Q: The target is an E3 ubiquitin-protein ligase from Acanthomorphata, possibly just one domain of it. The site poses a mixed chemical problem: a greasy patch on a helix, a strand with an exposed positive charge, and polar loops, one carrying an acid. A small nanobody has to suit all three at once. These are the two chains, each numbered sequentially from its first residue rather than by an antibody scheme.
Target sequence: MGHNGPHELLNSVHEYTWISEGSVVKITYVIPDGIQSVDHPAPGQPFTGGTFEAFLPDCAQTRRLLPRLREAFSRGHTFTVMGGKVKWDSIPHKTSLHGGKTTNGYPDSTYLNRLSTILTSLGIP
Starting nanobody sequence: QVQLQESGGGLVQAGGSLRLSCAVSGITFSNLIMYWYRQAPGKQRELVAIISISGIEIYADSAKGRFTISRDNTKNTVYLQMDNLKPEDTAVYYCNAEDGGRNYWGQGTQVTVSS

Modelled complex:
């Protein structure tokens, strides 16, 4: 397989979780350190993992997106390895609650629709 | 200072082609997710295409089959090849870069498709 994502790099280790904290859903991705696969720039070399967090408003549209985001992560669309480090790849995430679009934060009134469009384009309706 | 500079826009007849370019400076280009957006008068800015760090290409429905996004990391440039242009494609086209924590925008280039 050799796709980006914890399940592709380490069998059955993490991992996508989410919690609701008031009006905000926080997604947490945990990616351990590992060895790059043939689909990464330097196969056989190590990479540094990390814990990656993202935020969405807690609403019905978000709730419908959460299983689709999990599927995208399972398929290896969410992250890649570049320069020995895990990086966000094809799926935009809001990593800030504030600062608007400039800082990958809110407000951003078109974000949830864009996310849905991207997931549909990746074959995850 | 991060700068994104679009070029290649202009006036073209329906059915024609244009290639937009966006040159990026002030940041490591190979670490960026690159986007093309467009905005027609009186409309919201809409996504056209994405090319990820790993080279995954994603297209909006309006662009599929007619537009091709590509990147050249040696020239720090992203491209949008637009074929079979229609009057509905008339808009200002913007490139946008994302480095995982920051988001950067170009000034835009006008594309006008006459019938």
């Amino acid at each position: 397989m050799g796709h980006n994502g914890p399940h592709e790099l380490l069998n059955s280790v993490h991992e996508y979780t989410w919690i609701s904290e008031g009006s905000v859903v926080k997604i947490t991705y945990v990616i351990p350190d590992g060895i790059q696969s043939v689909d990464h720039p330097a196969p056989g070399q190590p990479f540094t993992g990390g814990t990656f967090e993202a935020f969405l408003p807690d609403c019905a549209q978000t709730r419908r997106l959460l299983p689709r985001l999990r599927e995208a992560f399972s398929r290896g669309h969410t992250f890649t390895v570049m320069g020995g480090k895990v990086k966000w790849d094809s799926i935009p995430h809001k990593t800030s609650l504030h600062g608007g679009k400039t800082t990958n934060g809110y407000p951003d009134s078109t974000y949830l629709n864009r996310l849905s469009t991207i997931l549909t384009s990746l074959g995850i309706p | 200072q991060v700068q994104l500079q679009e070029s290649g826009g202009g006036l073209v007849q329906a059915g024609g082609s244009l290639r937009l370019s966006c040159a990026v400076s002030g940041i490591t280009f190979s670490n960026l997710i690159m986007y093309w957006y467009r905005q027609a008068p009186g409309k919201q800015r809409e996504l056209v295409a994405i090319i990820s760090i790993s080279g995954i290409e994603i297209y909006a429905d309006s662009a599929k089959g007619r537009f091709t996004i590509s990147r050249d990391n040696t020239k720090n440039t992203v491209y949008l090849q637009m074929d079979n242009l229609k009057p509905e494609d008339t808009a200002v086209y913007y490139c946008n870069a994302e480095d995982g924590g920051r988001n950067y925008w170009g000034q835009g280039t006008q594309v006008t498709v006459s019938s």
How does the starting nanobody meet the site?

A: Mostly through CDR2. The binder's Ile50 and Ile58 pack against the target's helix at Ile118, with Ile58 also reaching Leu122. Ile53 sits over the strand residues Thr80, Met82 and Lys87. Ser52 and Ser54 hydrogen-bond to Asp89 in the neighboring loop, which Ile33 of CDR1 also packs against. In CDR3, Glu98 and Asn103 hold the loop at Thr102 and Asn104. Every structure and every binding outcome discussed here is a computer estimate; none has been measured.

Q: In what direction, if any, would Glu98→Gln together with Arg102→Leu, both in CDR3, move binding to the target?

A: Downward, by a plain margin in the prediction, so the starting design stays the reference. Glu98 had hydrogen-bonded to the target's Asn104, while Arg102 only grazed Thr102, Thr103 and Asn104. The variant gives no pose reliable enough to read new contacts from. Both mutations remove a charge beside a polar loop, which may be part of the cause, but the pair can't be separated.

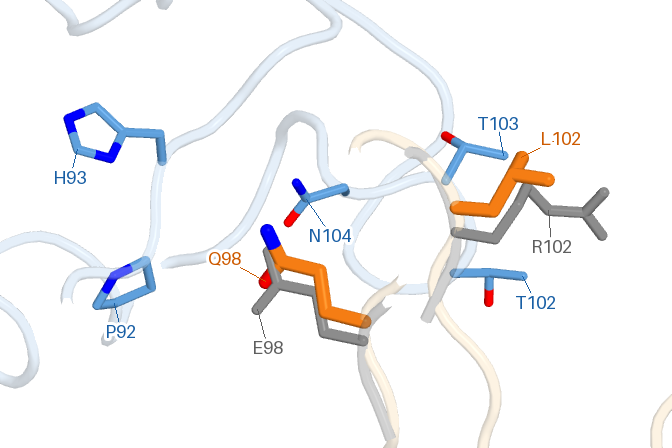
Glu98→Gln and Arg102→Leu near the target's Pro92, His93, Thr102, Thr103 and Asn104, with the old side chains in gray, the new ones in orange and the target's residues in blue. Here and below, any dashes link polar atoms that lie close in one sampled model; the text counts only contacts that most of the models share.

Q: Predict the outcome of Ile53→Thr in CDR2 plus Gly101→His in CDR3 on complex formation with the target.

A: Complex formation is predicted to be plainly disfavored, and neither mutation is kept. Ile53 had packed on the target's Thr80, Met82 and Lys87, with its backbone hydrogen-bonded to Asp89; Gly101 made only light contact with the loops. No dependable pose emerges for the variant. Threonine is shorter and more polar than isoleucine, so it probably covers the strand less well, though histidine's share is unknown.

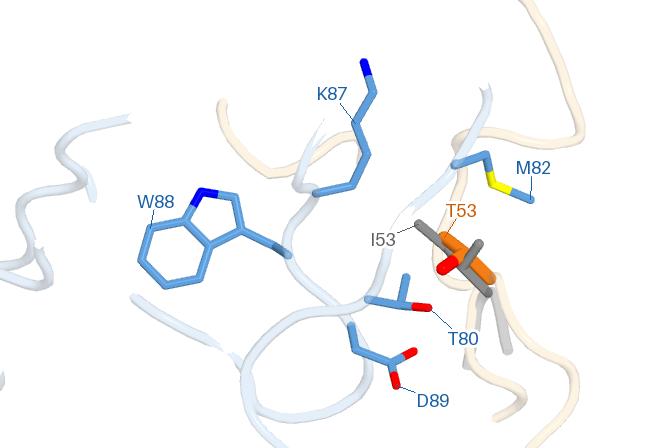
Ile53→Thr beside the target's Thr80, Met82, Lys87, Trp88 and Asp89.

Q: Is the Gly100→Pro variant, changed in CDR3, predicted to strengthen or weaken binding to the target?

A: Neither; predicted binding stays about the same, and the best design so far keeps its glycine. Gly100 lightly touched the target's Trp88, Thr95 and Asn104. Pro100 still brushes Trp88 and Asn104 but not Thr95, while the neighboring Asp99 gains a backbone hydrogen bond to Asn104. With such slight contact before and after, a small effect is unsurprising.

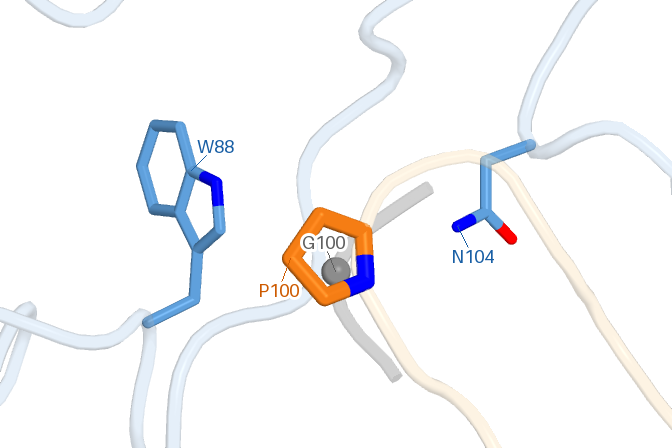
Gly100→Pro beside the target's Trp88 and Asn104.

Q: After Ile58→Met in CDR2, does the binder attach to the target better than before?

A: No, about as before, according to the prediction, so Ile58 remains. The isoleucine packed on the helix residues Ile118 and Leu122. Met58 keeps Leu122, gives up Ile118 and picks up Ser90, where the binder's Ile56 loses its own packing. One greasy side chain of similar size replaces another, which probably explains the even result.

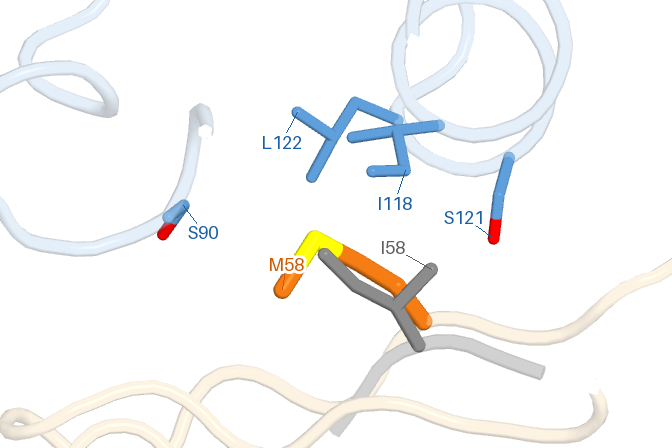
Ile58→Met beside the target's Ser90, Ile118, Ser121 and Leu122.

Q: In what direction, if any, would Ile53→Leu in CDR2 move binding to the target?

A: Upward, by a plain predicted margin, and Leu53 is carried forward in the new best design so far. It still packs on the target's Thr80 and Lys87 and keeps the backbone hydrogen bond to Asp89, but the packing on Met82 is no longer seen. The contacts therefore don't explain the gain. They show only that a greasy side chain of the same size, branched differently, is accepted here.

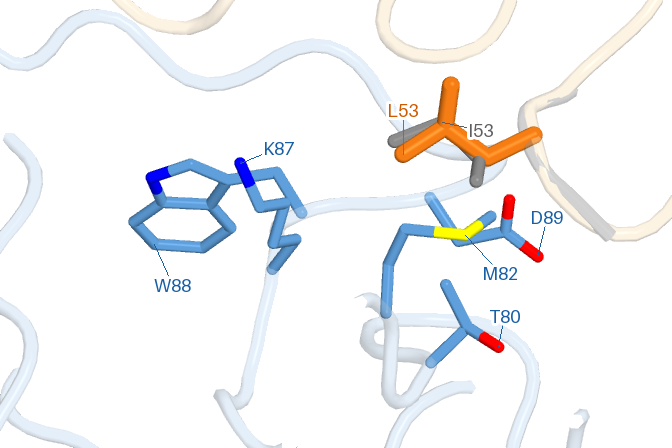
Ile53→Leu beside the target's Thr80, Met82, Lys87, Trp88 and Asp89.

Q: Predict the outcome of Ser52→Lys in CDR2 on complex formation with the target.

A: Complex formation is predicted to be strongly disfavored, and Ser52 stays. The serine hydrogen-bonds to the target's Asp89 and packs on Asp89 and Ser90. The lysine variant yields no trustworthy pose. Lysine's positive charge might seem suited to an acid, so size is the likelier problem: a long chain replaces a small one in a close contact.

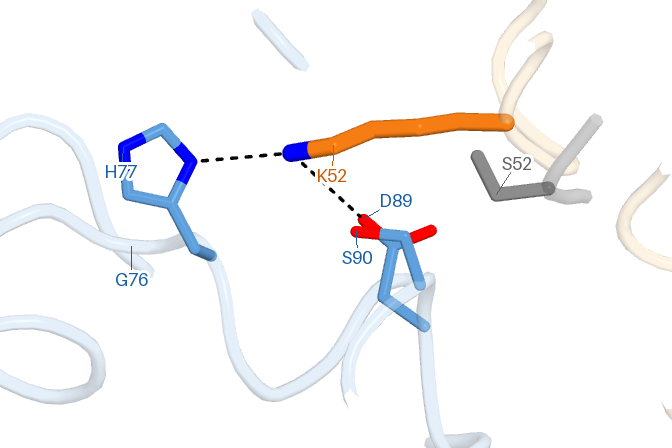
Ser52→Lys near the target's Gly76, His77, Asp89 and Ser90.

Q: Is the Ile58→Ser variant predicted to strengthen or weaken binding to the target?

A: Predicted to weaken it, by a large margin, so the isoleucine is kept. In the best design so far, Ile58 packs on the target's Ser90, Ile118 and Leu122. With serine, the model settles on no reliable pose. A small polar side chain probably can't fill the greasy space that isoleucine occupied on the helix.

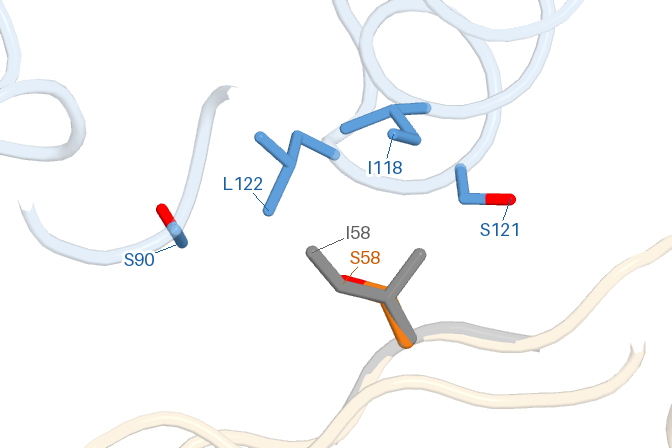
Ile58→Ser, laid onto the earlier design's pose, beside the target's Ser90, Ile118, Ser121 and Leu122.

Q: With Ser54→Asn in CDR2 and Gly101→Leu in CDR3, does the binder attach to the target better than before?

A: No, it is predicted to attach far less well, and both mutations are dropped. Ser54 hydrogen-bonds to the target's Asp89 through both its backbone and its side chain, whereas Gly101 only skims Thr102, Thr103 and Asn104. The variant has no pose to trust. Both new side chains are larger, which may crowd the interface, but nothing here shows which one does the harm.

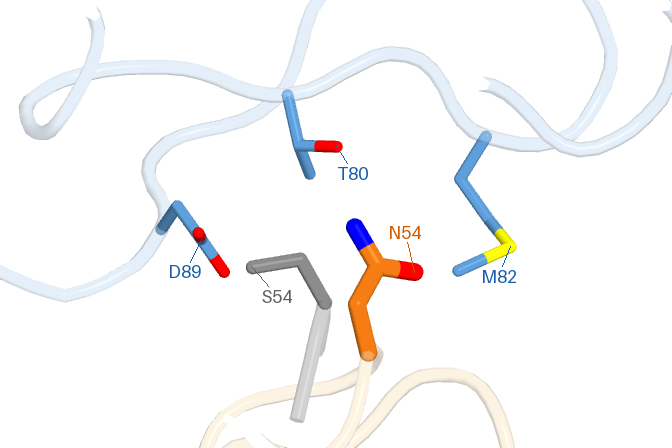
Ser54→Asn, from the variant that also carries Gly101→Leu, laid onto the earlier design's pose beside the target's Thr80, Met82 and Asp89.

Q: In what direction, if any, would Gly100→Asp in CDR3 move binding to the target?

A: Upward, plainly so in the prediction, and Asp100 joins Leu53 in the best design so far. Gly100 barely met the target's Asn104. Asp100 instead forms a modelled salt bridge with Lys87 on the strand. Opposite charges attract, so this new pairing is a reasonable explanation for the gain.

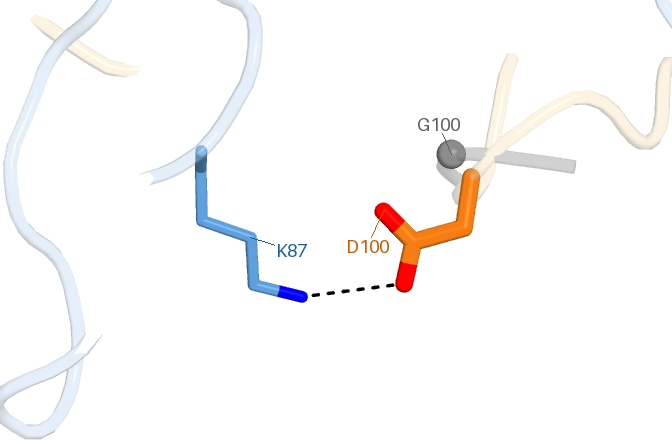
Gly100→Asp beside the target's Lys87.

Q: Predict the outcome of Ile33→Arg in CDR1 together with Ile56→Val in CDR2 on complex formation with the target.

A: Complex formation is predicted to be strongly favored, and both mutations are carried forward. Ile33 packed on the target's Asp89; the Arg33 side chain hydrogen-bonds to that residue's backbone and packs on Pro92. Val56 only grazes Ser90 and Leu122, where Ile56 had packed on Ser90. Some contacts vanish elsewhere, including Glu98's hydrogen bond to Asn104. Arginine's polar, positive group probably suits the acidic loop better, but the pair alone can't prove that.

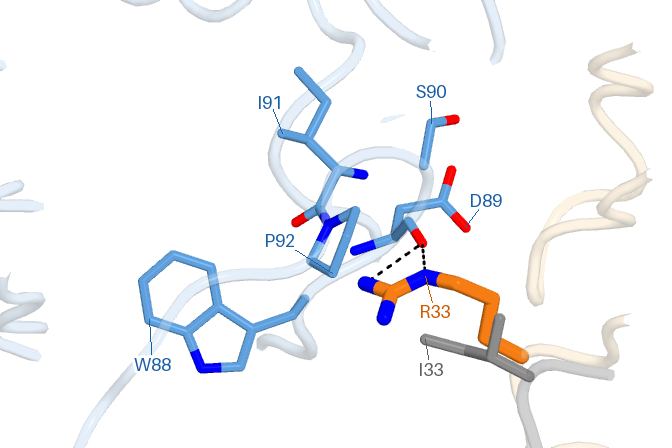
Ile33→Arg, from the variant that also carries Ile56→Val, beside the target's Trp88, Asp89, Ser90, Ile91 and Pro92.

Q: Is the Glu57→Arg variant, changed in CDR2, predicted to strengthen or weaken binding to the target?

A: Neither; predicted binding stays about the same, and Glu57 remains. The glutamate has no steady contact with the target, and Arg57 does little more than brush Ser121 on the helix. Even a full reversal of charge seems to matter little at a position with so little contact.

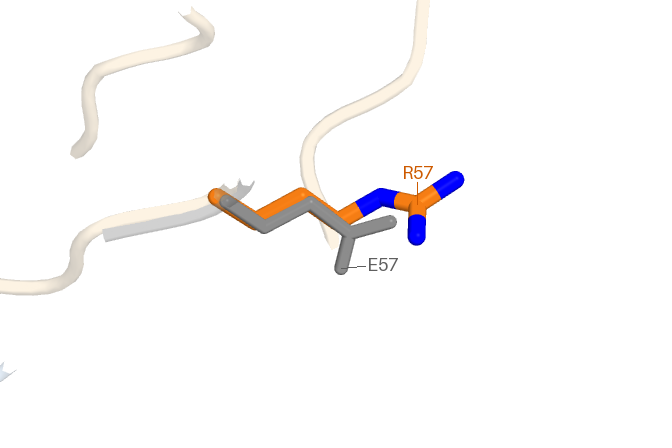
Glu57→Arg, with no target residue close enough to be drawn.

Q: Ile58→Ser can be tried again, now alongside Arg33, Leu53, Val56 and Asp100. Does the binder attach to the target better than before?

A: No, the prediction is again that it attaches far less well, and Ile58 stays. This time there is a pose to read. Isoleucine packs on the target's Ser90, Ile118, Ser121 and Leu122; Ser58 merely skims Ser121 and Leu122. Ser54 gains packing on Thr80, but Leu53 loses Met82. The likely cause is the lost greasy packing on the helix.

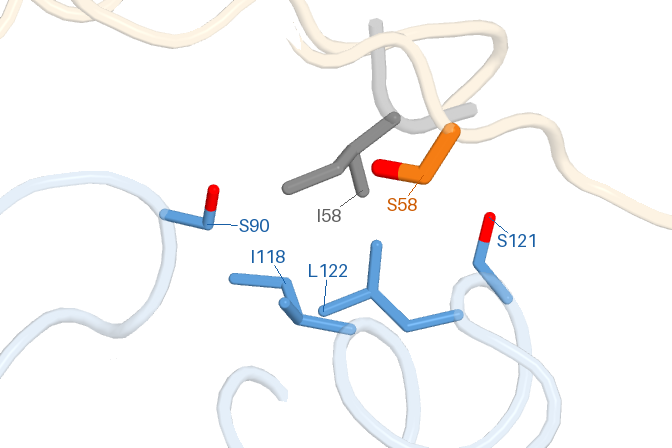
Ile58→Ser beside the target's Ser90, Ile118, Ser121 and Leu122.

Q: In what direction, if any, would Ile58→Phe move binding to the target?

A: Downward, and by a large predicted margin, so isoleucine holds its place. Phe58 packs on the target's Thr117, Ile118 and Ser121 but leaves Ser90 and Leu122, and the neighboring Tyr59 loses its backbone hydrogen bond to Ser121. Glu98 regains its contacts with Asn104, without rescuing the variant. The aromatic ring is greasy enough, so its bulk is the probable fault.

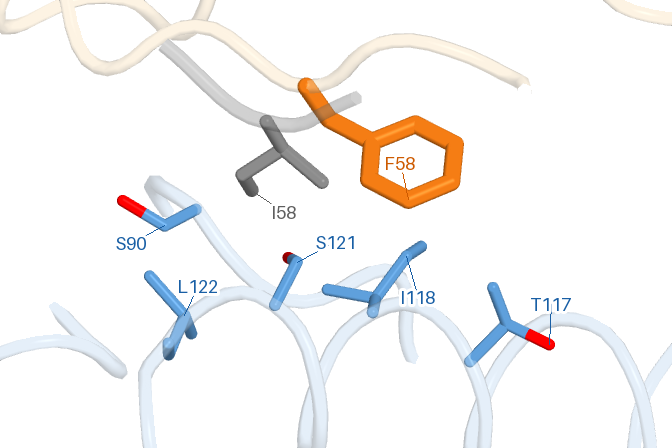
Ile58→Phe beside the target's Ser90, Thr117, Ile118, Ser121 and Leu122.

Q: Predict the outcome of Arg33→Leu in CDR1 on complex formation with the target.

A: Complex formation is predicted to be strongly disfavored, and Arg33 is retained. Its hydrogen bond to the backbone of the target's Asp89 and its packing on Pro92 both disappear, leaving Leu33 with a faint touch on Asp89. Leucine can't make a side-chain hydrogen bond, which probably accounts for much of the loss. Val56 is unchanged here, so the result supports a real role for Arg33.

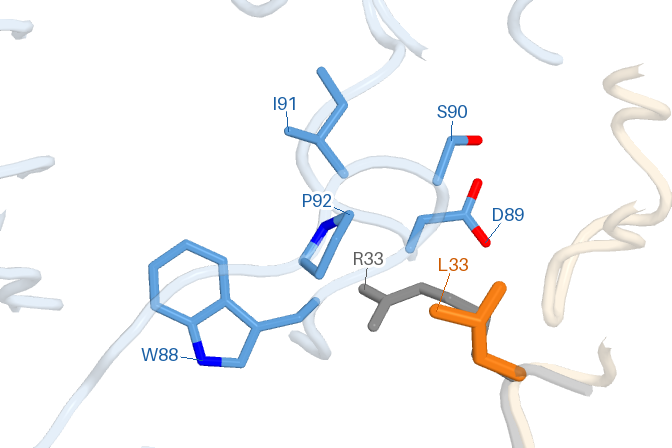
Arg33→Leu beside the target's Trp88, Asp89, Ser90, Ile91 and Pro92.

Q: Is the Leu53→Lys variant, changed in CDR2, predicted to strengthen or weaken binding to the target?

A: Predicted to weaken it, by a large margin, so Leu53 stays. The lysine side chain hydrogen-bonds to the backbone of the target's Trp88, and the backbone hydrogen bond to Asp89 survives. What goes is leucine's packing on Thr80, Met82 and Lys87. A positive charge placed near the target's own Lys87 is probably unwelcome, and the new hydrogen bond doesn't compensate.

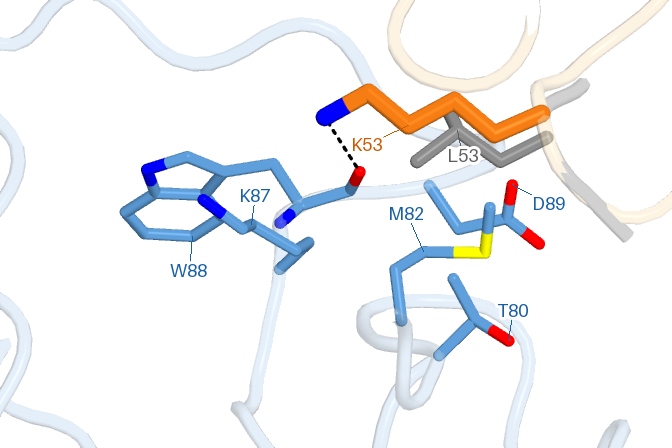
Leu53→Lys beside the target's Thr80, Met82, Lys87, Trp88 and Asp89.

Q: After Ser54→Tyr in CDR2, does the binder attach to the target better than before?

A: No, it is predicted to attach far less well, and Ser54 is kept. The serine's backbone and side chain both hydrogen-bond to the target's Asp89. The tyrosine variant produces no pose firm enough to interpret. Tyrosine also carries a hydroxyl, so its much larger size is the more likely obstacle.

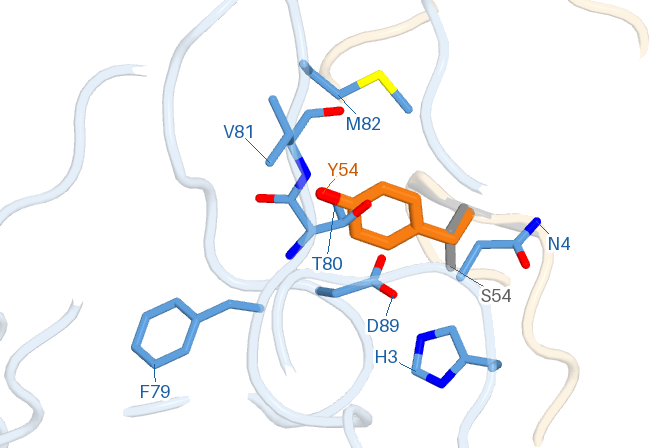
Ser54→Tyr, laid onto the earlier design's pose, near the target's His3, Asn4, Phe79, Thr80, Val81, Met82 and Asp89.

Q: In what direction, if any, would Gly101→Val in CDR3 move binding to the target?

A: Upward, by a plain predicted margin, and Val101 is carried forward. It touches the target's Thr102, Thr103 and Asn104 only lightly, much as glycine touched this loop. The changes lie around it: Glu98 packs on Asn104, Asp99 forms a backbone hydrogen bond to Asn104, and Asp100 packs on Trp88, while Tyr59 loses its backbone hydrogen bond to Ser121. Valine is less flexible than glycine, so it may steady CDR3.

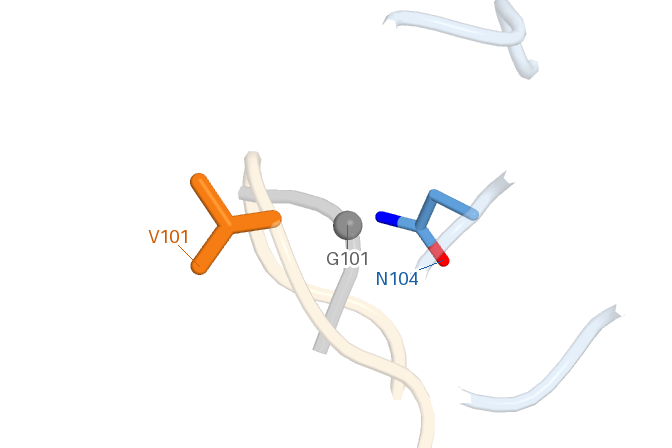
Gly101→Val beside the target's Asn104.

Q: Which design is the best overall, and what does it carry?

A: It is this Gly101→Val variant, which holds Arg33, Leu53, Val56, Asp100 and Val101. Its predicted binding is far better than the starting design's, and its modelled interface is confident, though whether it really binds is unknown.
Final nanobody sequence: QVQLQESGGGLVQAGGSLRLSCAVSGITFSNLRMYWYRQAPGKQRELVAIISLSGVEIYADSAKGRFTISRDNTKNTVYLQMDNLKPEDTAVYYCNAEDDVRNYWGQGTQVTVSS

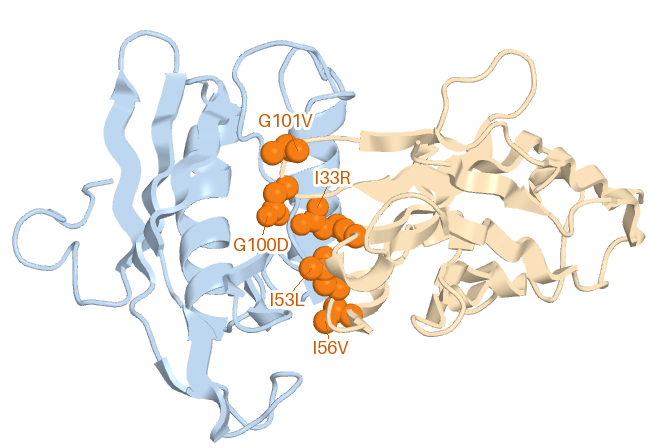
The whole final complex, with the target in pale blue, the binder in pale orange and the side chains that differ from the start shown as orange spheres.

Q: What does this target want from a binder?

A: The predictions favor a greasy, medium-sized side chain at binder position 58, against the target's Ile118 and Leu122. Isoleucine serves well and methionine did about equally in the starting design, while serine is too small and polar and phenylalanine probably too bulky. Position 53, over Thr80, Met82 and Lys87, favors leucine over isoleucine; lysine fares badly, and threonine did too, though only alongside another mutation.

Around Asp89, the predictions favor small serines at 52 and 54. Lysine at 52 and tyrosine at 54 are both costly. Position 33 favors arginine, which reaches the loop's backbone and Pro92, over leucine. Val56 arrived with Arg33, so its own worth is untested.

In CDR3, aspartate at 100 and valine at 101 are favored. Asp100 first paired with Lys87, but the final contacts show it at Trp88 and Thr95 instead, so its benefit may not rest on that salt bridge. Histidine and leucine at 101 were seen only in combinations, as were the changes at 98 and 102, so those positions stay open. Position 57 seems to matter little.

The things to avoid are bulk beside Asp89, positive charge beside Lys87, and small polar side chains on the greasy helix.